Designing a minibinder against a glyoxalase-like protein

The starting design was a helical minibinder of 94 residues, set against a glyoxalase-like domain-containing protein from Actinomycetota.

Target: MGFQVTIDVADPHAQARFWAAALGYDIEDHSNAIREILDQGFVSEDDVVDIDGRLHWRVAAAIRHPDDTDRNPLDDPAPRRLLFWQVSEAKRSKNRIHLDLNVGPDRLDDEVARLTALGATELYRVDEPHSNHVTLADPEGNEFCIQ

Starting binder: SHYDQLVKFFDKNPEIKQMVLDVLAEYGLDEDDFKNIMRKFVEESDGNFADLMDLVIKFLFFAFDYLLKLSGGKGEEKLREEFRDIFLYLAKIN

Predicted structure:
Amino acid sequence: MGFQVTIDVADPHAQARFWAAALGYDIEDHSNAIREILDQGFVSEDDVVDIDGRLHWRVAAAIRHPDDTDRNPLDDPAPRRLLFWQVSEAKRSKNRIHLDLNVGPDRLDDEVARLTALGATELYRVDEPHSNHVTLADPEGNEFCIQ
Amino acid sequence: SHYDQLVKFFDKNPEIKQMVLDVLAEYGLDEDDFKNIMRKFVEESDGNFADLMDLVIKFLFFAFDYLLKLSGGKGEEKLREEFRDIFLYLAKIN
Repeated sequence: MGFQVTIDVADPHAQARFWAAALGYDIEDHSNAIREILDQGFVSEDDVVDIDGRLHWRVAAAIRHPDDTDRNPLDDPAPRRLLFWQVSEAKRSKNRIHLDLNVGPDRLDDEVARLTALGATELYRVDEPHSNHVTLADPEGNEFCIQ
Repeated sequence: SHYDQLVKFFDKNPEIKQMVLDVLAEYGLDEDDFKNIMRKFVEESDGNFADLMDLVIKFLFFAFDYLLKLSGGKGEEKLREEFRDIFLYLAKIN
């Protein structure tokens, strides 16, 4: 049994760009497949967007670890993948799930600077004998930690 | 084989498999018919697919045309909406 992480978002492509840069992941590109589905009349122009000359689904984007692109998808039970799915509901409270990014204590300040330059917001820090981490929010306010 | 790849894909993705089976059931067709449609698609294809997803979407195009021919063209608008839902779900899982 494997699983995938899906994050409900307002803007899947902006979220995919942020998280791909944050994690060093690749944005999935399905332009040829989307073109064929569109050309056969199963979906409409309202279902797709053009980003830098490539077709993407309007309501979804995904990112994958670059080492996973060489694997047969039928044989990958636990893909390192984030799916961003558009929802109309705004975030109203603290998330009950968050990611912990392992950057190492020597990299903490440099990574905070890098992530805030990408569009994250620093929320608070904990520097204790048993916990040294920074909590940030992504551009849509989703909380995550680096440690 | 391409037939084995299709069977494996739908077995690993049971919700999209069930969406297709639900559409087939409207035509009185069952899982044996689903497998036969997959075999017919592979037999009639030129066998040139760019990747697994190309294989799957071309199979779905074939299945749509197969069902539309079976109905004599009747109900095309509803069938297109059902297949639209299948393609959008495919986007979610892939």

The binder's first helix lay against the target loop carrying Leu74 and Asp75. Its fourth and fifth helices gathered phenylalanines around the target's Ile37 and Phe42, and the fifth ran on to the target's strand residues Trp57 and Trp85. All structures and effects on binding here are computed estimates, not measurements.

1. The first design changed binder Gln5 to Glu and Tyr89 to Asn. Gln5 had grazed the target's Leu74, while Tyr89 had no steady partner. The pair had a neutral influence on predicted binding and was not kept. Both new residues stayed just as peripheral, which probably explains the indifference.

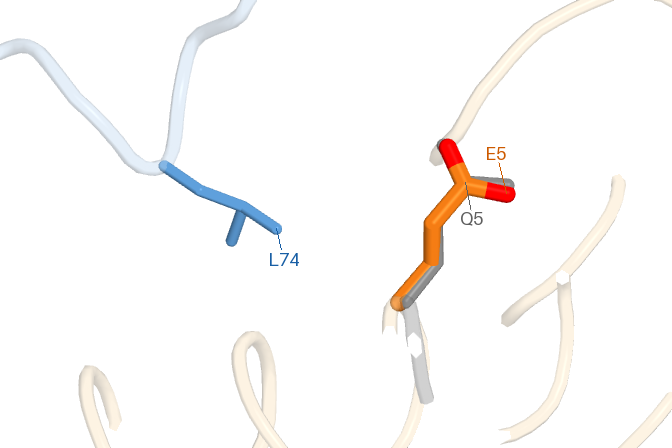
Gln5 to Glu beside target Leu74, with the old side chain gray, the new one orange and target residues blue. In every panel, a dashed line is a polar contact in that particular model; the description keeps to bonds found in a majority of the models.

2. Binder Leu52, in the fourth helix, rested on the target's Leu74 and was changed to Ile. The computed call was that binding stayed flat, so Leu remained. The isomer made the same hydrophobic contact, although binder Ile57 slipped off target Ala33 and Glu36.

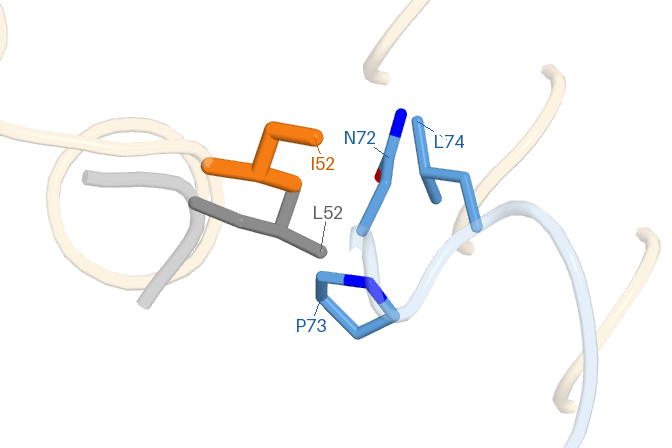
Leu52 to Ile with target Asn72, Pro73 and Leu74.

3. In the binder's fifth helix, Arg80 went to Val and Phe83 to Ile. The arginine had hydrogen-bonded to the backbone of target Gln40 and Gly41, and the phenylalanine had leaned on target Phe42. Together they seemed to diminish predicted affinity greatly. Ile83 still met Phe42, but Val80 hardly reached the loop. Losing either the long hydrogen-bond donor or the aromatic ring could have been responsible.

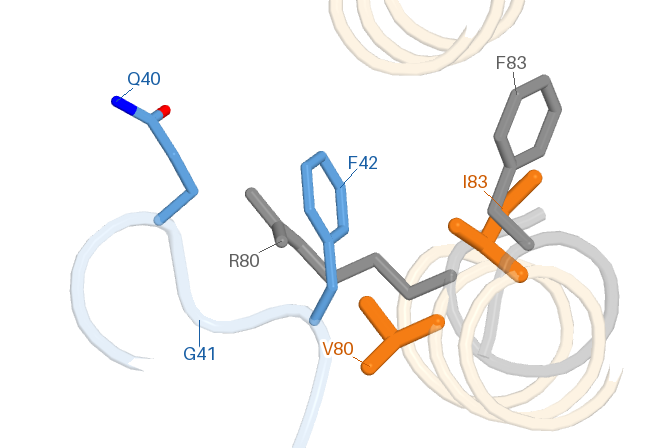
Arg80 to Val and Phe83 to Ile with target Gln40, Gly41 and Phe42.

4. Next came binder Arg84 to Lys, Leu88 to Ile and Ile93 to Val. Arg84 had lain on target Phe42 and paired with Asp47, Leu88 had contacted Trp57, and Ile93 had brushed Arg81. The predicted binding call was a gain, and this became the working design. Lys84 kept the salt bridge while shifting onto target Val43, Ile88 stayed on Trp57, and Val93 made a backbone hydrogen bond to Arg81. These conservative replacements may have seated the helix better, though none was tested alone.

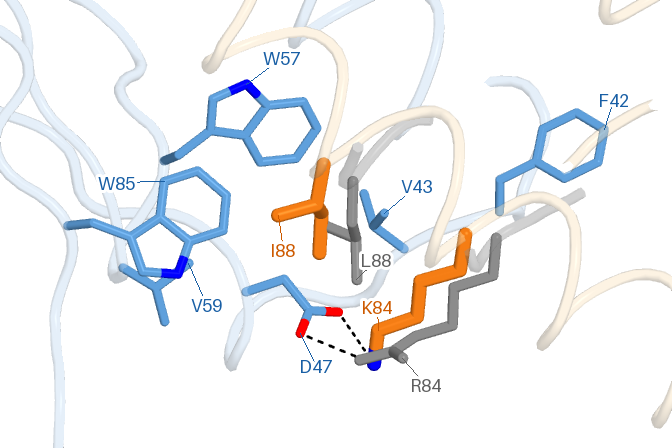
Leu88 to Ile and Arg84 to Lys with target Phe42, Val43, Asp47 and Trp57.

5. Binder Asp4 went to Asn and Tyr89 to Asn, and neither original residue had a steady target contact. Think of the pair as a predicted upgrade to binding, and both were carried forward. Asn4 remained out of contact and Asn89 only skimmed target Trp85, so the contacts did not explain the gain.

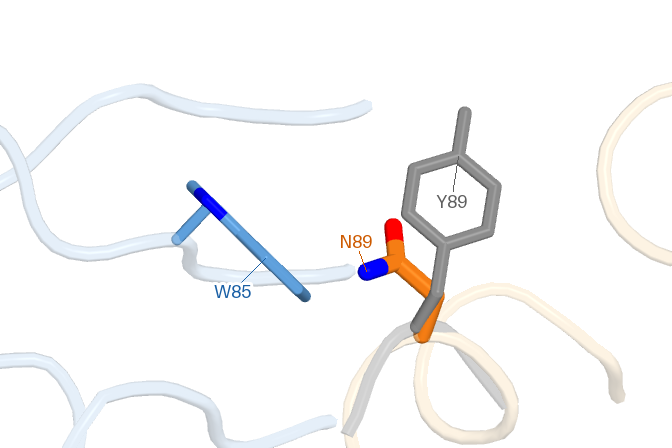
Tyr89 to Asn near target Trp85.

6. This design changed binder Lys84 to Asp, Phe87 to Val and Val93 to Trp. Lys84 had paired with target Asp47, Phe87 had covered Ile37 and Phe42, and Val93 had bonded through its backbone to Arg81. Bearing these replacements, the binder was predicted to bind far less strongly, and could not be placed reliably. An acid facing Asp47 and a shrunken hydrophobic contact were plausible causes, but the tryptophan could also have contributed.

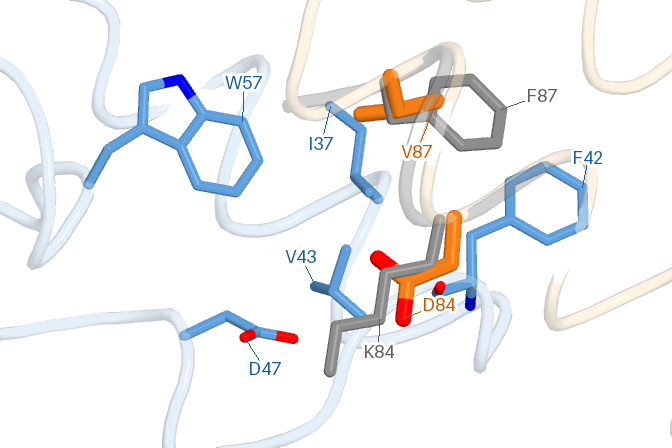
Lys84 to Asp and Phe87 to Val with target Ile37, Phe42 and Asp47.

7. Binder Phe9, now at the fringe of target Leu74, went to Ile, and Lys92 went to Leu. Lys92 had lain across target Leu83 and Trp85, with a backbone hydrogen bond to Gln4. The pair strongly disfavored binding in the prediction. Ile9 packed against Leu74, and Leu92 added target Trp57 and Ala60, but binder Gln5 and Lys8 came off Leu74. The new hydrophobic contacts may have come at the cost of the first helix's seating.

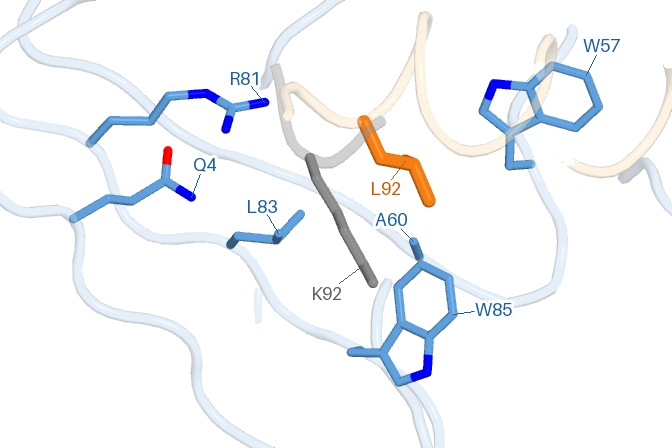
Lys92 to Leu with target Trp57, Ala60, Leu83 and Trp85.

8. Binder Phe9 to Ile was tried again beside target Leu74, now with Lys92 to Glu at the contact with target Leu83 and Trp85. The computed call was that binding went sharply down. Glu92 held only a backbone hydrogen bond to target Arg81, and the first helix shifted much as before. Since both designs carried Ile9 and lacked Lys92, either change could have been the common cause.

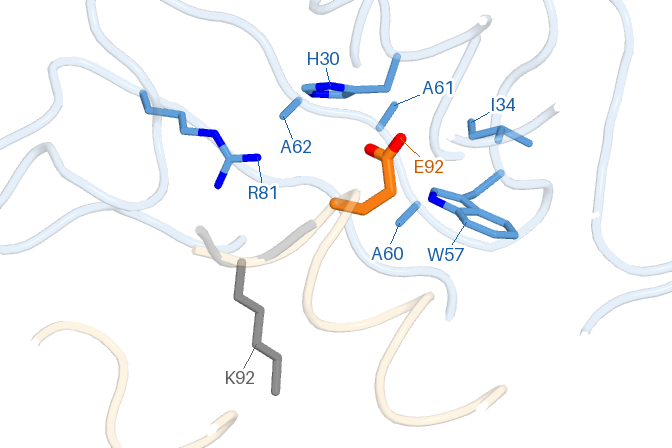
Lys92 to Glu, with the old binder laid onto the new pose, near target Trp57, Ala60 and Arg81.

9. Binder Leu52 to Ile was revisited, with the leucine still resting on target Leu74. It seemed to enhance predicted affinity and entered the working design. Ile52 now touched target Pro73 as well, and binder Ile57 moved from target Glu36 to Ile37, a more natural hydrophobic partner. As this replacement had been neutral in design 2, its benefit apparently depended on the intervening changes.

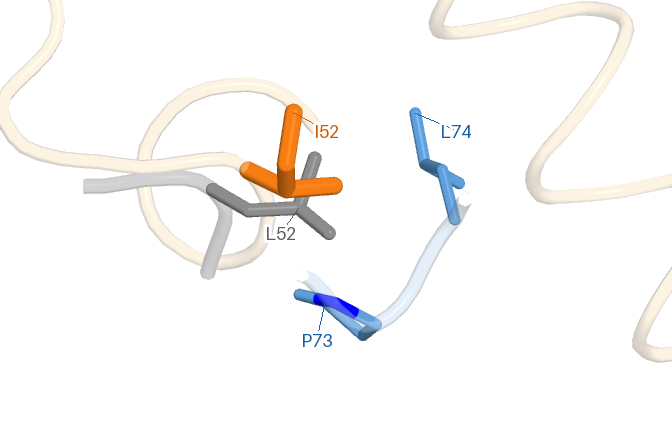
Leu52 to Ile with target Pro73 and Leu74.

10. Binder Phe9 went to His and Phe64 to Ile. The former had grazed target Leu74, and the latter had packed against Phe42. The predicted binding call was a loss. Both new residues kept those contacts, but binder Phe83 left Phe42 and Arg80 lost its bond to target Gln40. A branched side chain at 64 may have supported this cluster less well than a ring, although His9 could not be excluded.

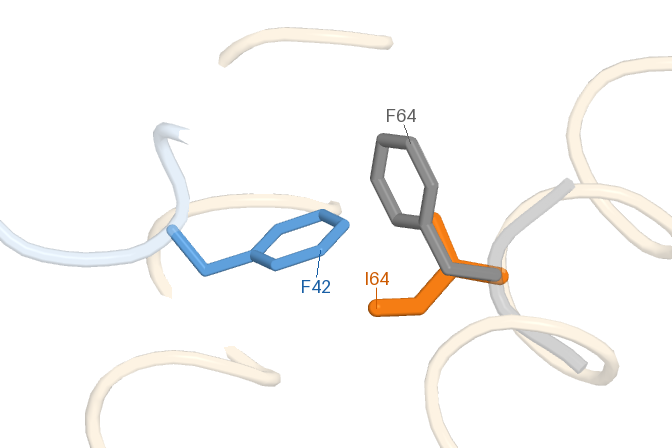
Phe64 to Ile against target Phe42.

11. Binder Phe64, on target Phe42, went to Lys, and Ile88, on target Trp57, went to Asn. This amounted to a large predicted downgrade, with no dependable bound arrangement. Putting charged or polar groups against both aromatic residues probably removed too much hydrophobic packing.

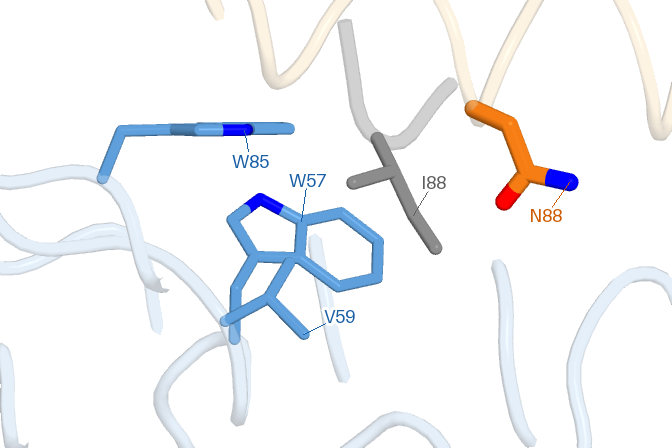
Ile88 to Asn with target Trp57, Val59 and Trp85.

12. Binder Arg80 went to Ile, Lys84 to Arg and Ala91 to Trp. They had respectively bonded to the target's Gln40 and Gly41 backbone, paired with Asp47, and made a backbone hydrogen bond to Arg81. So altered, the binder was expected to bind less strongly. Arg84 preserved the salt bridge, and Trp91 reached target His30, Ala33, Ile37 and Trp57. Ile80 met Phe42 but gave up the hydrogen bonds, which may have outweighed the tryptophan's added contacts, unless that bulk was itself unwelcome.

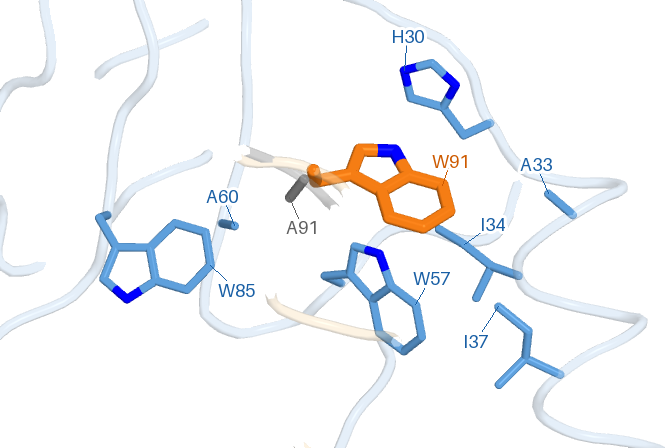
Ala91 to Trp with target His30, Ala33, Ile37 and Trp57.

13. Here binder Asn36, away from the interface, went to Asp. Phe64, on target Phe42, went to His, and Lys84, on Val43 and Asp47, went to Arg. The set had a neutral influence on modelled binding and was not adopted. His64 and Arg84 kept their predecessors' contacts, suggesting that a ring and a positive charge sufficed. Binder Arg80 lost its hydrogen bonds to the target backbone, so those were not indispensable in every setting.

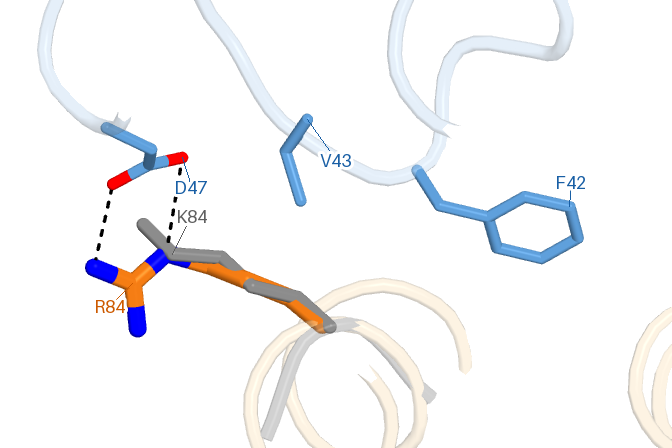
Lys84 to Arg with target Phe42, Val43 and Asp47.

14. Binder Lys12 went to Met, Arg80 to Gln and Lys84 to Asn. These had engaged target Leu74, the Gln40 and Gly41 backbone, and Val43 and Asp47, respectively. The computed call was that binding went down. Met12 stayed on Leu74, Gln80 scarcely touched Phe42, and Asn84 hydrogen-bonded to Asp47 and the Phe42 backbone. Shorter, neutral side chains were probably poor substitutes for the long basic ones near this acidic site.

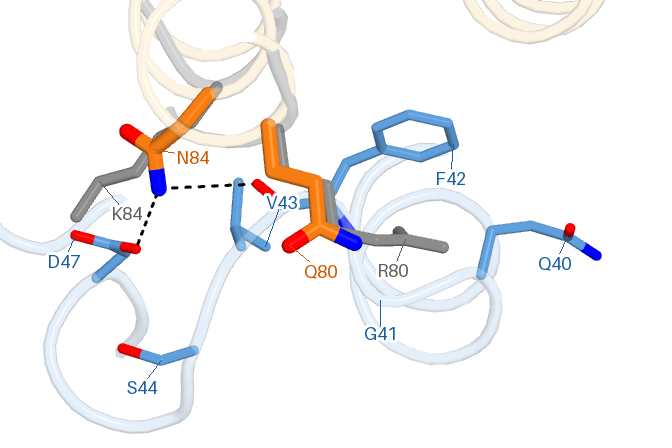
Lys84 to Asn and Arg80 to Gln with target Gln40, Gly41, Phe42 and Asp47.

15. Binder Lys8 went to Tyr, Ile57 to Val and Val93 to Tyr. Lys8 had lain on target Leu74 and paired with Asp75, Ile57 had contacted Ile37, and Val93 had grazed Arg81. The trio seemed to diminish predicted affinity. Val57 kept its partner and Tyr93 gained target Pro73 and a backbone bond to Arg81. However, Tyr8 could not form the salt bridge and binder Lys12 left Leu74, perhaps loosening the first helix.

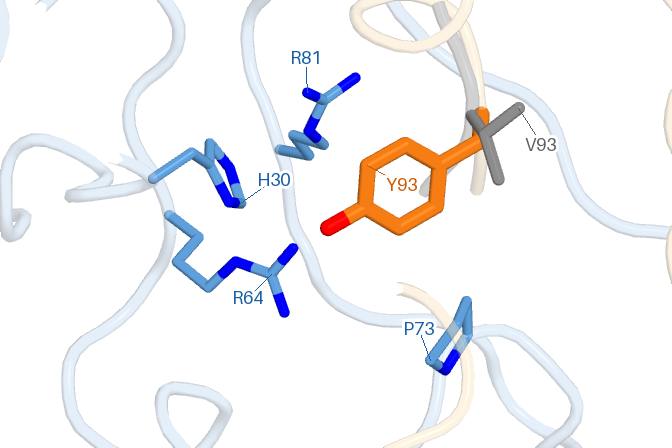
Val93 to Tyr with target Pro73 and Arg81.

16. In the binder's fourth helix, Ile52 went to Arg, Ile57 to Gly and Phe61 to Leu. Ile52 had covered target Pro73 and Leu74, Ile57 had met Ile37, and Phe61 had spanned Glu36, Ile37, Gln40 and Phe42. The predicted binding call was a heavy loss. Arg52 found new contacts along the target loop, but binder Lys8 and Lys12 came away from Leu74, and neither Gly57 nor Leu61 reached Ile37. Uncovering Ile37 was a likely cost, and glycine may also have weakened the helix.

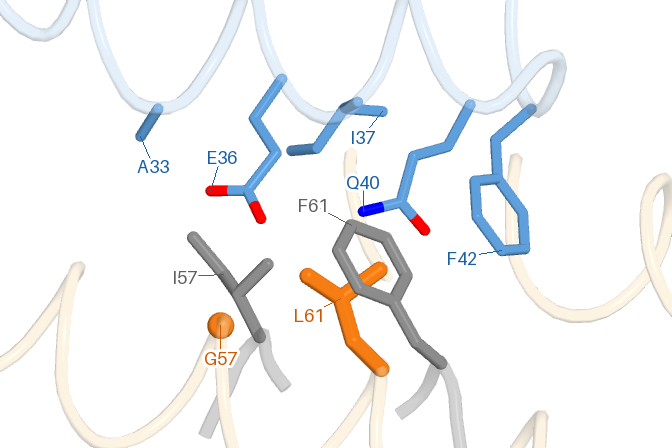
Phe61 to Leu and Ile57 to Gly with target Glu36, Ile37, Gln40 and Phe42.

17. Binder Gln5, by now packed against target Leu74, went to Glu on its own. Think of it as neutral for predicted binding, so Gln remained. Glu5 kept the contact. Binder Lys8 lost its salt bridge to target Asp75 while Lys12 gained one to Asp76, possibly an even trade.

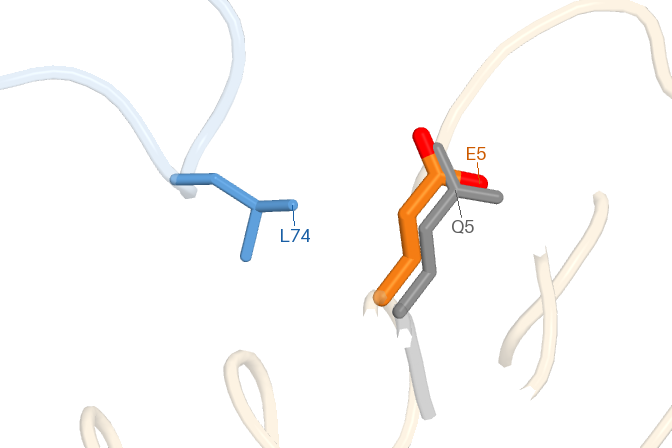
Gln5 to Glu against target Leu74.

The best overall was design 9, predicted to bind far better than the start and with a confidently modelled interface. It carried Asp4 to Asn, Leu52 to Ile, Arg84 to Lys, Leu88 to Ile, Tyr89 to Asn and Ile93 to Val.

Final binder: SHYNQLVKFFDKNPEIKQMVLDVLAEYGLDEDDFKNIMRKFVEESDGNFADIMDLVIKFLFFAFDYLLKLSGGKGEEKLREEFKDIFINLAKVN

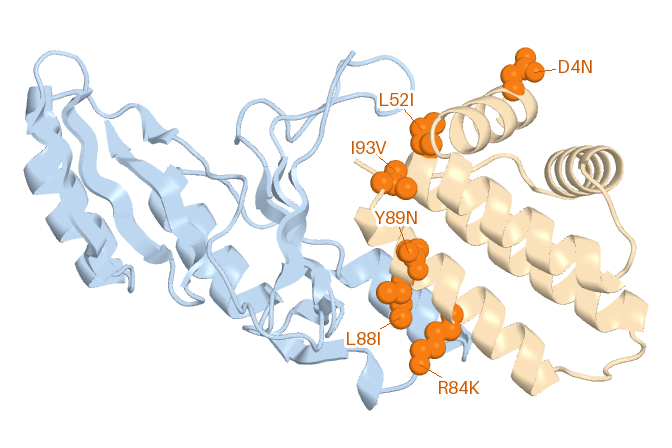
The final complex, with the target pale blue, the binder pale orange and side chains that differ from the start as orange spheres.

The predictions favored hydrophobic cover for the target's Ile37 and Phe42, supplied by binder Ile57 and rings at 61, 64, 83 and 87, with histidine tolerated at 64. Beside that cluster they favored Arg at binder position 80 and Lys or Arg at 84, facing target Asp47. The target's strands suited an aliphatic residue at 88 against Trp57 and Lys92 across Leu83 and Trp85. Its Pro73 and Leu74 loop suited Ile52, with lysines from the binder's first helix near Asp75 and Asp76.

Most replacements came in groups, so individual assignments remain inferences. Still, the predictions argued against shrinking the aromatic cluster, removing the positive charge at 80 or 84, making 64 and 88 polar together, or changing Phe9 along with Lys92. They favored modest changes that preserved the existing fit over bulky ones that merely added contacts.